# Fitting a nanobody to the strands and loops of a UPF0339 protein

This site on a UPF0339 protein from Neptunitalea chrysea mixes greasy side chains, charges of both signs and exposed backbone. A nanobody has to cover the hydrophobic parts without stranding polar groups.

Target: MNLVSLREKHLIMFKIDKTIDRVYFTLNAEHGKILLTSIPFTNEEDALLASNSCSEIIKKKSGIERKTSSNGKFHFIVKNTDGTILAQSEEYTSEAGMQNNIEAIRKLASK

Starting nanobody: QVQLQESGGGLVQAGGSLRLSCAASGHTSGIIHMGWFRQAPGKEREFVGAIVVLIGVTSYADSVKDRFTISRDNAKNTVYLEMNNLKPEDTAVYYCAALARVYDSGGSSSLTEYWGQGTQVTVSS

This is the structural model for those sequences.
Amino acid sequence: MNLVSLREKHLIMFKIDKTIDRVYFTLNAEHGKILLTSIPFTNEEDALLASNSCSEIIKKKSGIERKTSSNGKFHFIVKNTDGTILAQSEEYTSEAGMQNNIEAIRKLASK
Amino acid sequence: QVQLQESGGGLVQAGGSLRLSCAASGHTSGIIHMGWFRQAPGKEREFVGAIVVLIGVTSYADSVKDRFTISRDNAKNTVYLEMNNLKPEDTAVYYCAALARVYDSGGSSSLTEYWGQGTQVTVSS
Repeated sequence: MNLVSLREKHLIMFKIDKTIDRVYFTLNAEHGKILLTSIPFTNEEDALLASNSCSEIIKKKSGIERKTSSNGKFHFIVKNTDGTILAQSEEYTSEAGMQNNIEAIRKLASK
Repeated sequence: QVQLQESGGGLVQAGGSLRLSCAASGHTSGIIHMGWFRQAPGKEREFVGAIVVLIGVTSYADSVKDRFTISRDNAKNTVYLEMNNLKPEDTAVYYCAALARVYDSGGSSSLTEYWGQGTQVTVSS
């Protein structure tokens, strides 16, 4: 997949956000709620490539890890096949809320 | 709103060590990343290092990665920068920054940056 194709996929599925010196991707629901936020990247190209990897992992249902936070809340992370973490969810007060958001990202990725 | 307060800056001799702290207050539950930037006189502000809050993953600028360590006290919403083997070129104002997820009234959310006021680190030879 070339960079032009990745940017087109980004517009449909992921948003690239830039700060002063870091780049992130987010996965947003149709109503604009952020479902996932990436780790920081140094440049847009790395963030775009990582967002594509994140999308493929979500589609394959292989790299989503469910976690309990130290405060007893729940979150999930998306890991690459080499074990590196790509993105994290917000915290949820219940496993059901976490599961609903996992299903939401799977629906977005399957478009 | 998130407020960030740095502390621990000062004058130190080359080869010495210093620990900076950044305490976050306000609506801290939305904080995703916290990190450190620095700006020397006449230079652009540059990235020093960051931590991803929930998972503890750290990253560093190449110029500091063997000398500086970021850690976090999750219970206190405080991030630390341990600076070792300091050099005159580390002289700068050090800023704490946080990236936070913020909801609007319509249920949308966005990422917002918050910055501290900075703390001076001066390394003398």

All structures and outcomes here are computed, and none has been checked by experiment. Numbering is sequential along each chain, not by an antibody scheme. Every substitution is in the nanobody, and the parent sequence is the best design so far.

## 1. Leu54→Arg and Ser110→Ala

What would you expect this pair to do to binding?

Result: Probably weaken it greatly. In the parent sequence, CDR2's Leu54 rests against target His75, Gln88 and Glu91, while CDR3's Ser110 grazes target Ile34. The variant has no reliable pose, leaving the cause open.

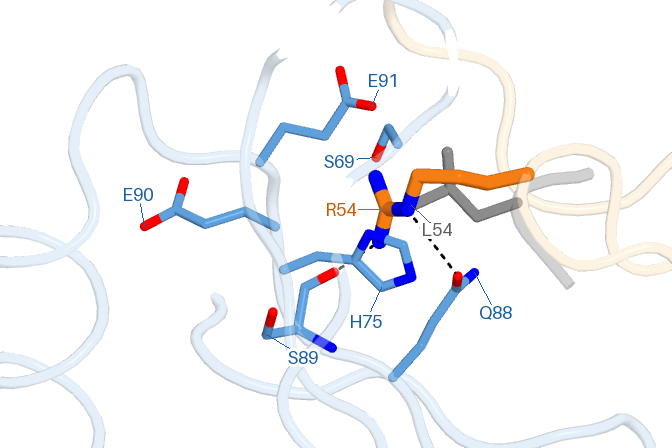
Leu54→Arg near His75, Gln88 and Glu91, with the old side chain gray, the new orange and target residues blue. Throughout, dashed lines are the polar contacts of just the one model drawn; the description keeps to bonds found in a majority of the models.

## 2. Leu99→Phe

Does this CDR3 substitution damage the interface?

Result: Yes, predicted binding suffers badly. Leu99 lies against target Thr19 and Tyr24, and with phenylalanine no convincing complex emerges. The rigid ring may be too bulky here.

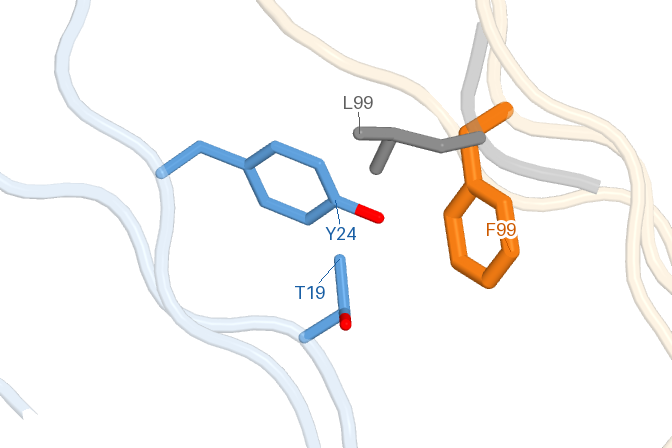
Leu99→Phe beside target Thr19 and Tyr24.

## 3. Ile55→Pro, Ser59→His and Leu99→Phe

Would these three make a better binder?

Result: Probably not; it looks far worse, with no dependable pose. In CDR2, Ile55 originally covers target Ile85, and Ser59 has no steady partner. Phe99 is harmful alone, so the others cannot be judged.

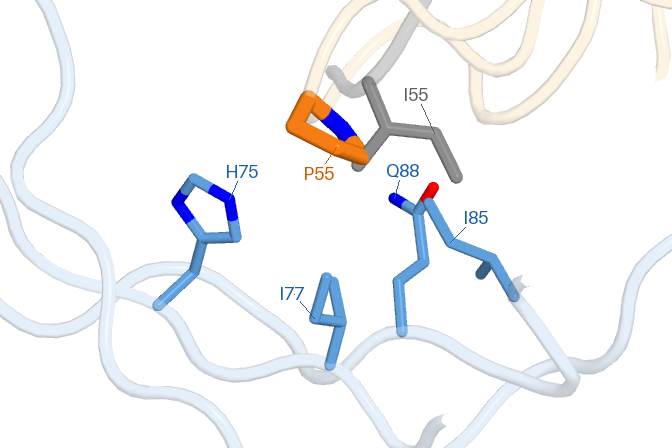
Ile55→Pro near target Ile77 and Ile85.

## 4. His33→Glu and Ala97→Ser

How might binding respond to these substitutions?

Result: It probably strengthens, and this variant becomes the parent sequence. CDR1's His33 touches target Tyr24, Ile39 and Pro40 and hydrogen-bonds to the Ser38 backbone. Glu33 instead forms a salt bridge with target Arg22 and a hydrogen bond to Tyr24. That pairing plausibly explains the gain, though it is not isolated from position 97, where neither residue makes steady contact.

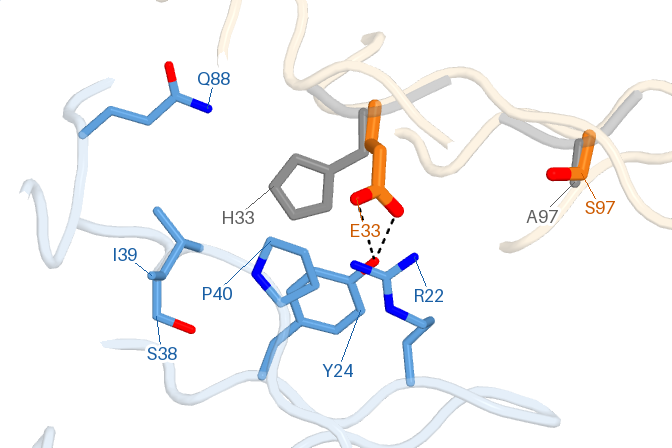
His33→Glu and Ala97→Ser, with target Arg22 and Tyr24.

## 5. Ile55→Asn

Is the interface harmed by an amide here?

Result: Yes, binding likely suffers severely. Ile55 offers a hydrophobic partner to target Ile85, which polar asparagine presumably cannot replace. The variant's placement is too uncertain to confirm this.

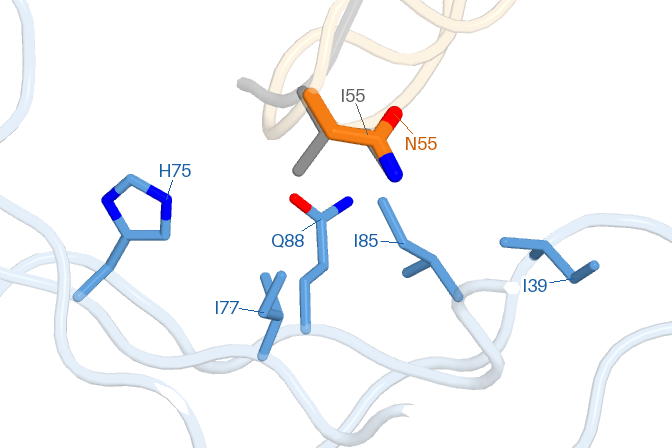
Ile55→Asn, overlaid on the earlier design's pose, near target Ile85.

## 6. Leu54→Gln, Tyr103→Asp and Ser108→Leu

Does this combination improve the binder?

Result: Probably not; it looks worse. Gln54 trades leucine's packing for a hydrogen bond to target Glu91. In CDR3, Tyr103 leans on target Lys33 and hydrogen-bonds to Glu90; Asp103 pairs with the lysine but puts like charge near Glu90. Leu108 loses serine's hydrogen bond to the target Gly32 backbone. Any of these could contribute.

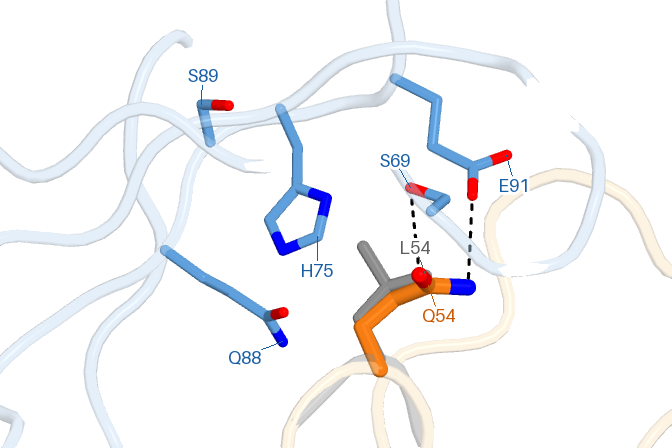
Leu54→Gln near target His75, Gln88 and Glu91.

## 7. Glu113→Ala

What does trimming this CDR3 side chain do to binding?

Result: Probably strengthens it, so Ala113 is carried forward. Glu113 sits against target Thr19, having lost its hydrogen bond there in variant 4. Alanine meets target Ile20 instead, nanobody Leu99 gains contact with both, and Leu111's backbone bonds to Thr19. Removing the carboxylate seemingly lets this loop settle closer.

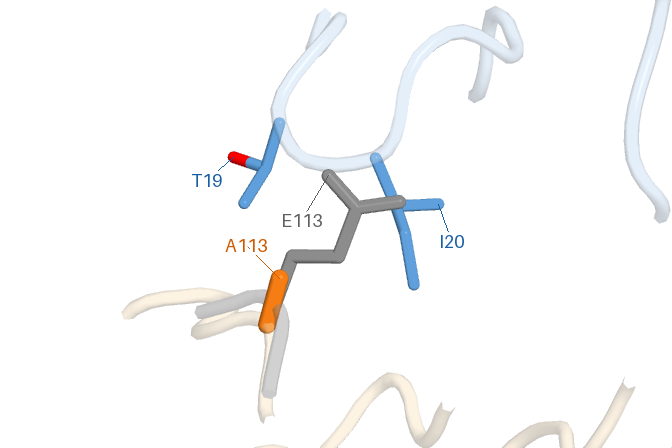
Glu113→Ala beside target Thr19 and Ile20.

## 8. Ser110→Asn

Does this swap hurt the interface?

Result: No, binding likely holds about level. Both residues only brush target Ile34, so little is at stake. The parent sequence keeps serine.

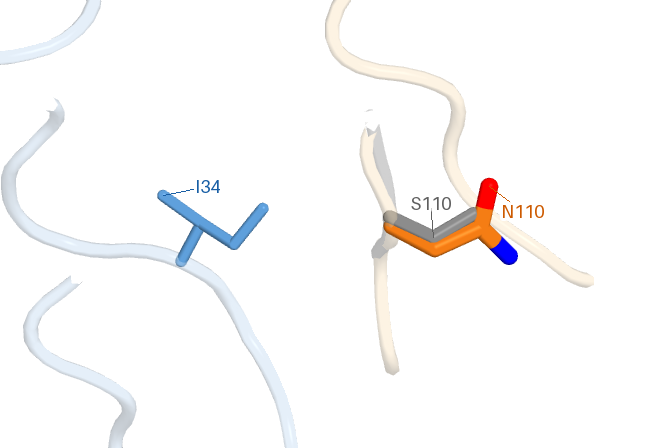
Ser110→Asn beside target Ile34.

## 9. Ser97→Met and Ser109→Leu

Would these CDR3 substitutions help?

Result: Probably not; the binder looks much worse. Met97 presses on target Ile20, which serine only skims. Ser109 hydrogen-bonds to the backbone of target Gly32 and Ile34, whereas Leu109 merely rests on Ile34. Those lost bonds may matter, but the effects are not separated.

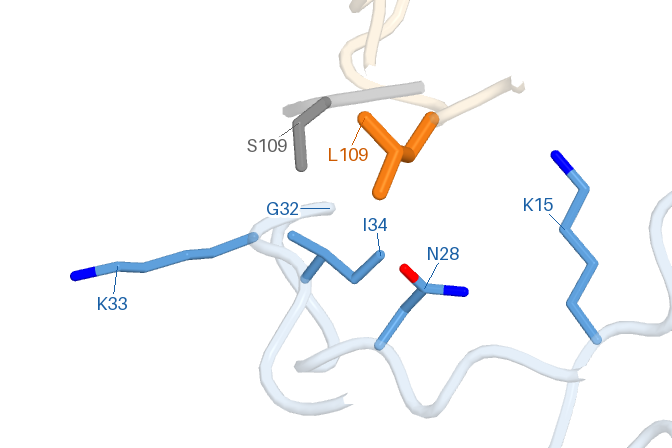
Ser109→Leu near target Gly32, Lys33 and Ile34.

## 10. Thr58→Lys, Ser108→Ala and Ser110→Arg

What should these three do to binding strength?

Result: Probably increase it, and all three join the parent sequence. CDR2 position 58 has no steady contact either way, Ala108 stays against target Gly32 without serine's hydrogen bond, and Arg110 still only grazes target Ile34. The contacts do not explain the gain.

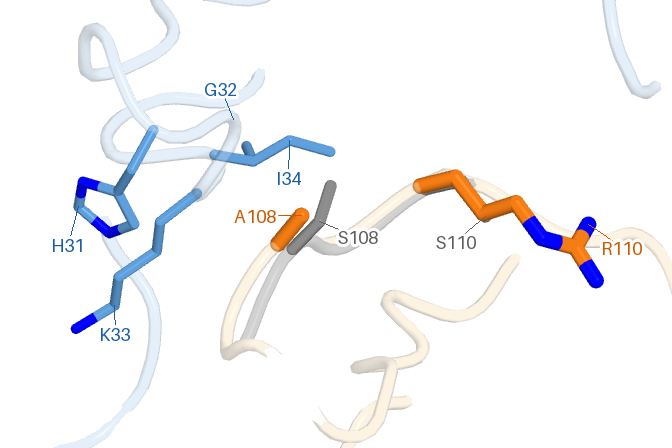
Ser108→Ala and Ser110→Arg near target Gly32 and Ile34.

## 11. Glu33→Met and Arg101→Ile

Do these substitutions damage the interface?

Result: Yes, binding likely suffers. Met33 touches target Ile20, Tyr24 and Pro40 but gives up the Arg22 salt bridge and Tyr24 hydrogen bond. CDR3's Ile101 scarcely reaches target Ile34 and Glu90, which arginine lies against. Either loss could be responsible.

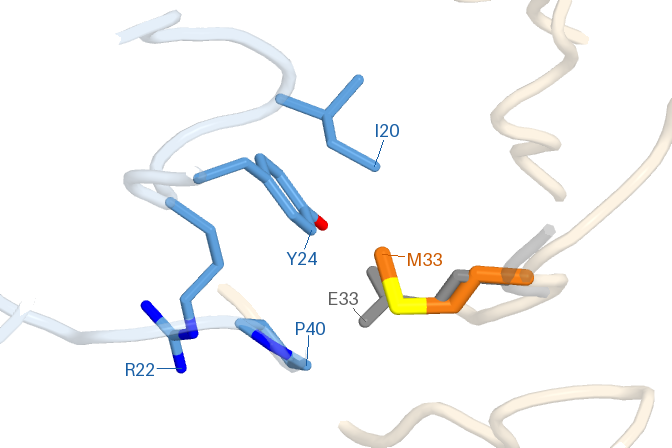
Glu33→Met among target Ile20, Arg22, Tyr24 and Pro40.

## 12. Ser109→Met

Would methionine make the binder better?

Result: Probably not; it looks far worse. Met109 keeps the backbone bond to target Gly32 and lies on Lys33 and Ile34, but loses serine's bond to the Ile34 backbone. Nanobody Tyr103 and Ala108 also lose their contacts, suggesting that the long side chain disturbs CDR3.

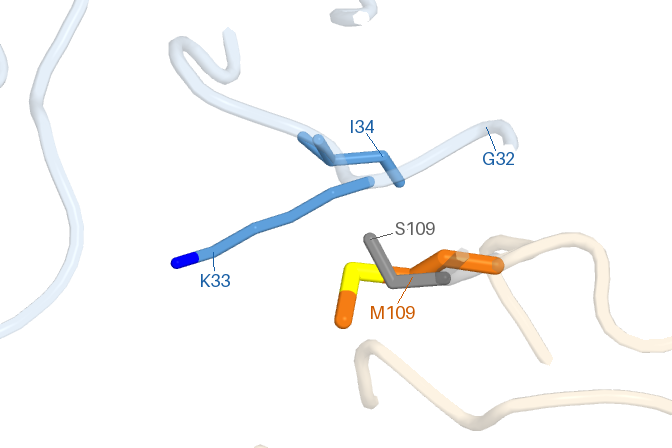
Ser109→Met beside target Gly32, Lys33 and Ile34.

## 13. Leu54→Tyr, Gly107→Glu and Ser109→Asn

What would you expect of binding here?

Result: It probably weakens. Tyr54 hydrogen-bonds to target Glu91 but leaves His75. CDR3's Glu107 bonds to target His31, which glycine hardly reaches, and Asn109 preserves serine's bonds. Nanobody Tyr103 and Leu111, however, slip off target Lys33 and Thr26 respectively. The new polar contacts apparently cannot offset lost packing.

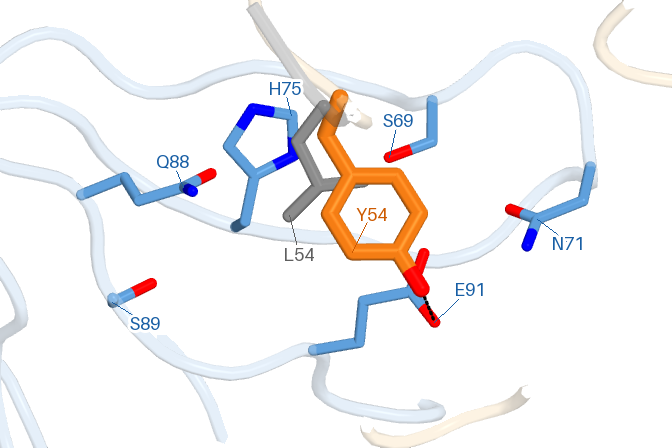
Leu54→Tyr near target His75 and Glu91.

## 14. Tyr103→Phe and Leu111→Trp

Does this CDR3 pair harm the interface?

Result: Yes, predicted binding falls sharply. Phe103, lacking the hydroxyl that bonds to target Glu90, loses steady contact altogether. Trp111 retains target Thr26 and Ile34 and adds Thr37, but loses Asp17 and the backbone bond to Thr19. Both changes are suspects.

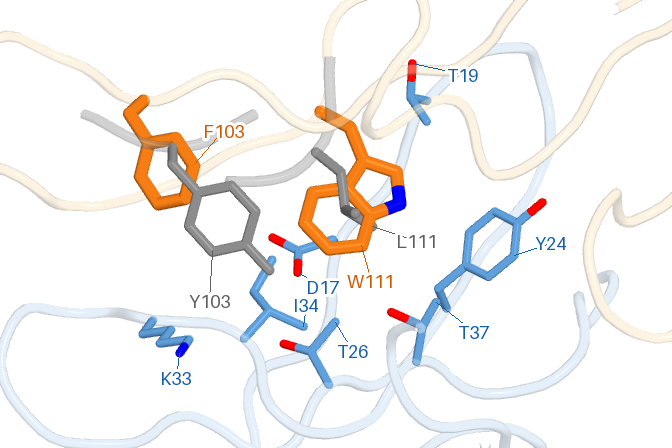
Leu111→Trp and Tyr103→Phe, with target Thr26, Lys33 and Ile34.

## 15. Leu111→Arg

Would arginine improve the binder?

Result: Probably not; it looks much worse. Arg111 gains a salt bridge with target Asp17 and a hydrogen bond to Thr37, but loses leucine's Thr26 packing and backbone bond to Thr19. Nanobody Ser109 also lets go of target Gly32. Snug fit seems to outweigh charge pairing here.

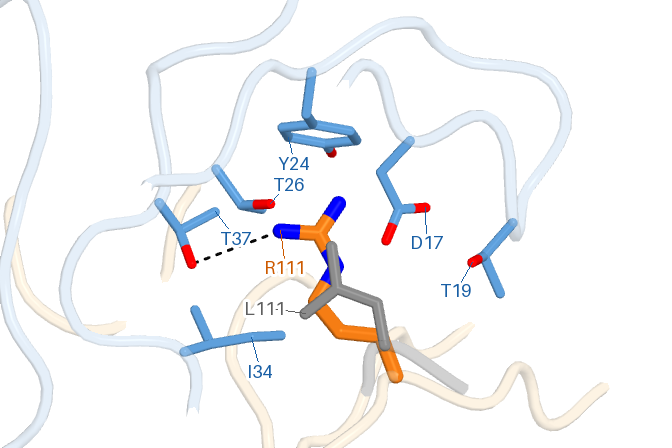
Leu111→Arg near target Asp17, Thr26 and Thr37.

## 16. Ser59→Gly and Ser97→Asp

How might these substitutions affect binding?

Result: They probably weaken it greatly. Gly59 removes the hydrogen bond that serine now makes to target Arg22, and Asp97 sets a charge against hydrophobic target Ile20. Either could be costly.

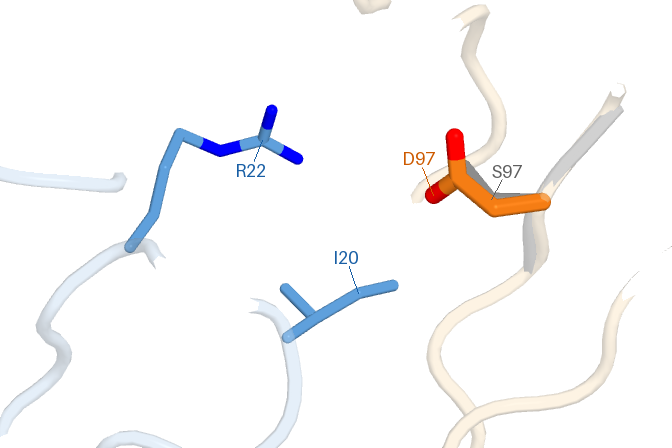
Ser97→Asp near target Ile20 and Arg22.

## What this target wants

Variant 10 is the best overall, with a confidently modelled interface and far better predicted binding than the start. It carries His33→Glu, Thr58→Lys, Ala97→Ser, Ser108→Ala, Ser110→Arg and Glu113→Ala.

Final nanobody: QVQLQESGGGLVQAGGSLRLSCAASGHTSGIIEMGWFRQAPGKEREFVGAIVVLIGVKSYADSVKDRFTISRDNAKNTVYLEMNNLKPEDTAVYYCSALARVYDSGGASRLTAYWGQGTQVTVSS

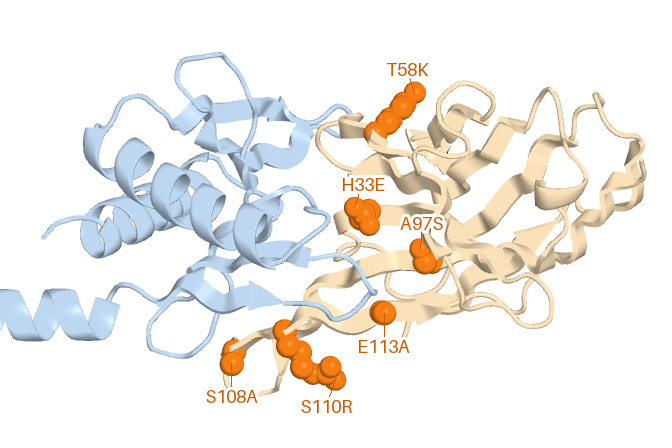
The final complex, with the target pale blue, the nanobody pale orange and changed side chains as orange spheres.

The predictions favor aliphatic side chains at nanobody positions 55, 99 and 111: isoleucine against target Ile85, and leucines against the surface around Tyr24 and Thr26. They favor small residues at 109, where serine bonds to target backbone, and at 113, where alanine joins framework Phe37 and Trp115 around target Ile20.

Evidence from combined substitutions also supports nanobody Glu33 and Ser59 facing target Arg22, Tyr103 and Arg101 facing Glu90, and Leu54 against His75. Position 110 appears tolerant.

The predictions argue against extra bulk at 99, 109 and 111, an amide at 55 and, less certainly, large or charged residues at 97. A new salt bridge is not expected to help if it costs the existing fit.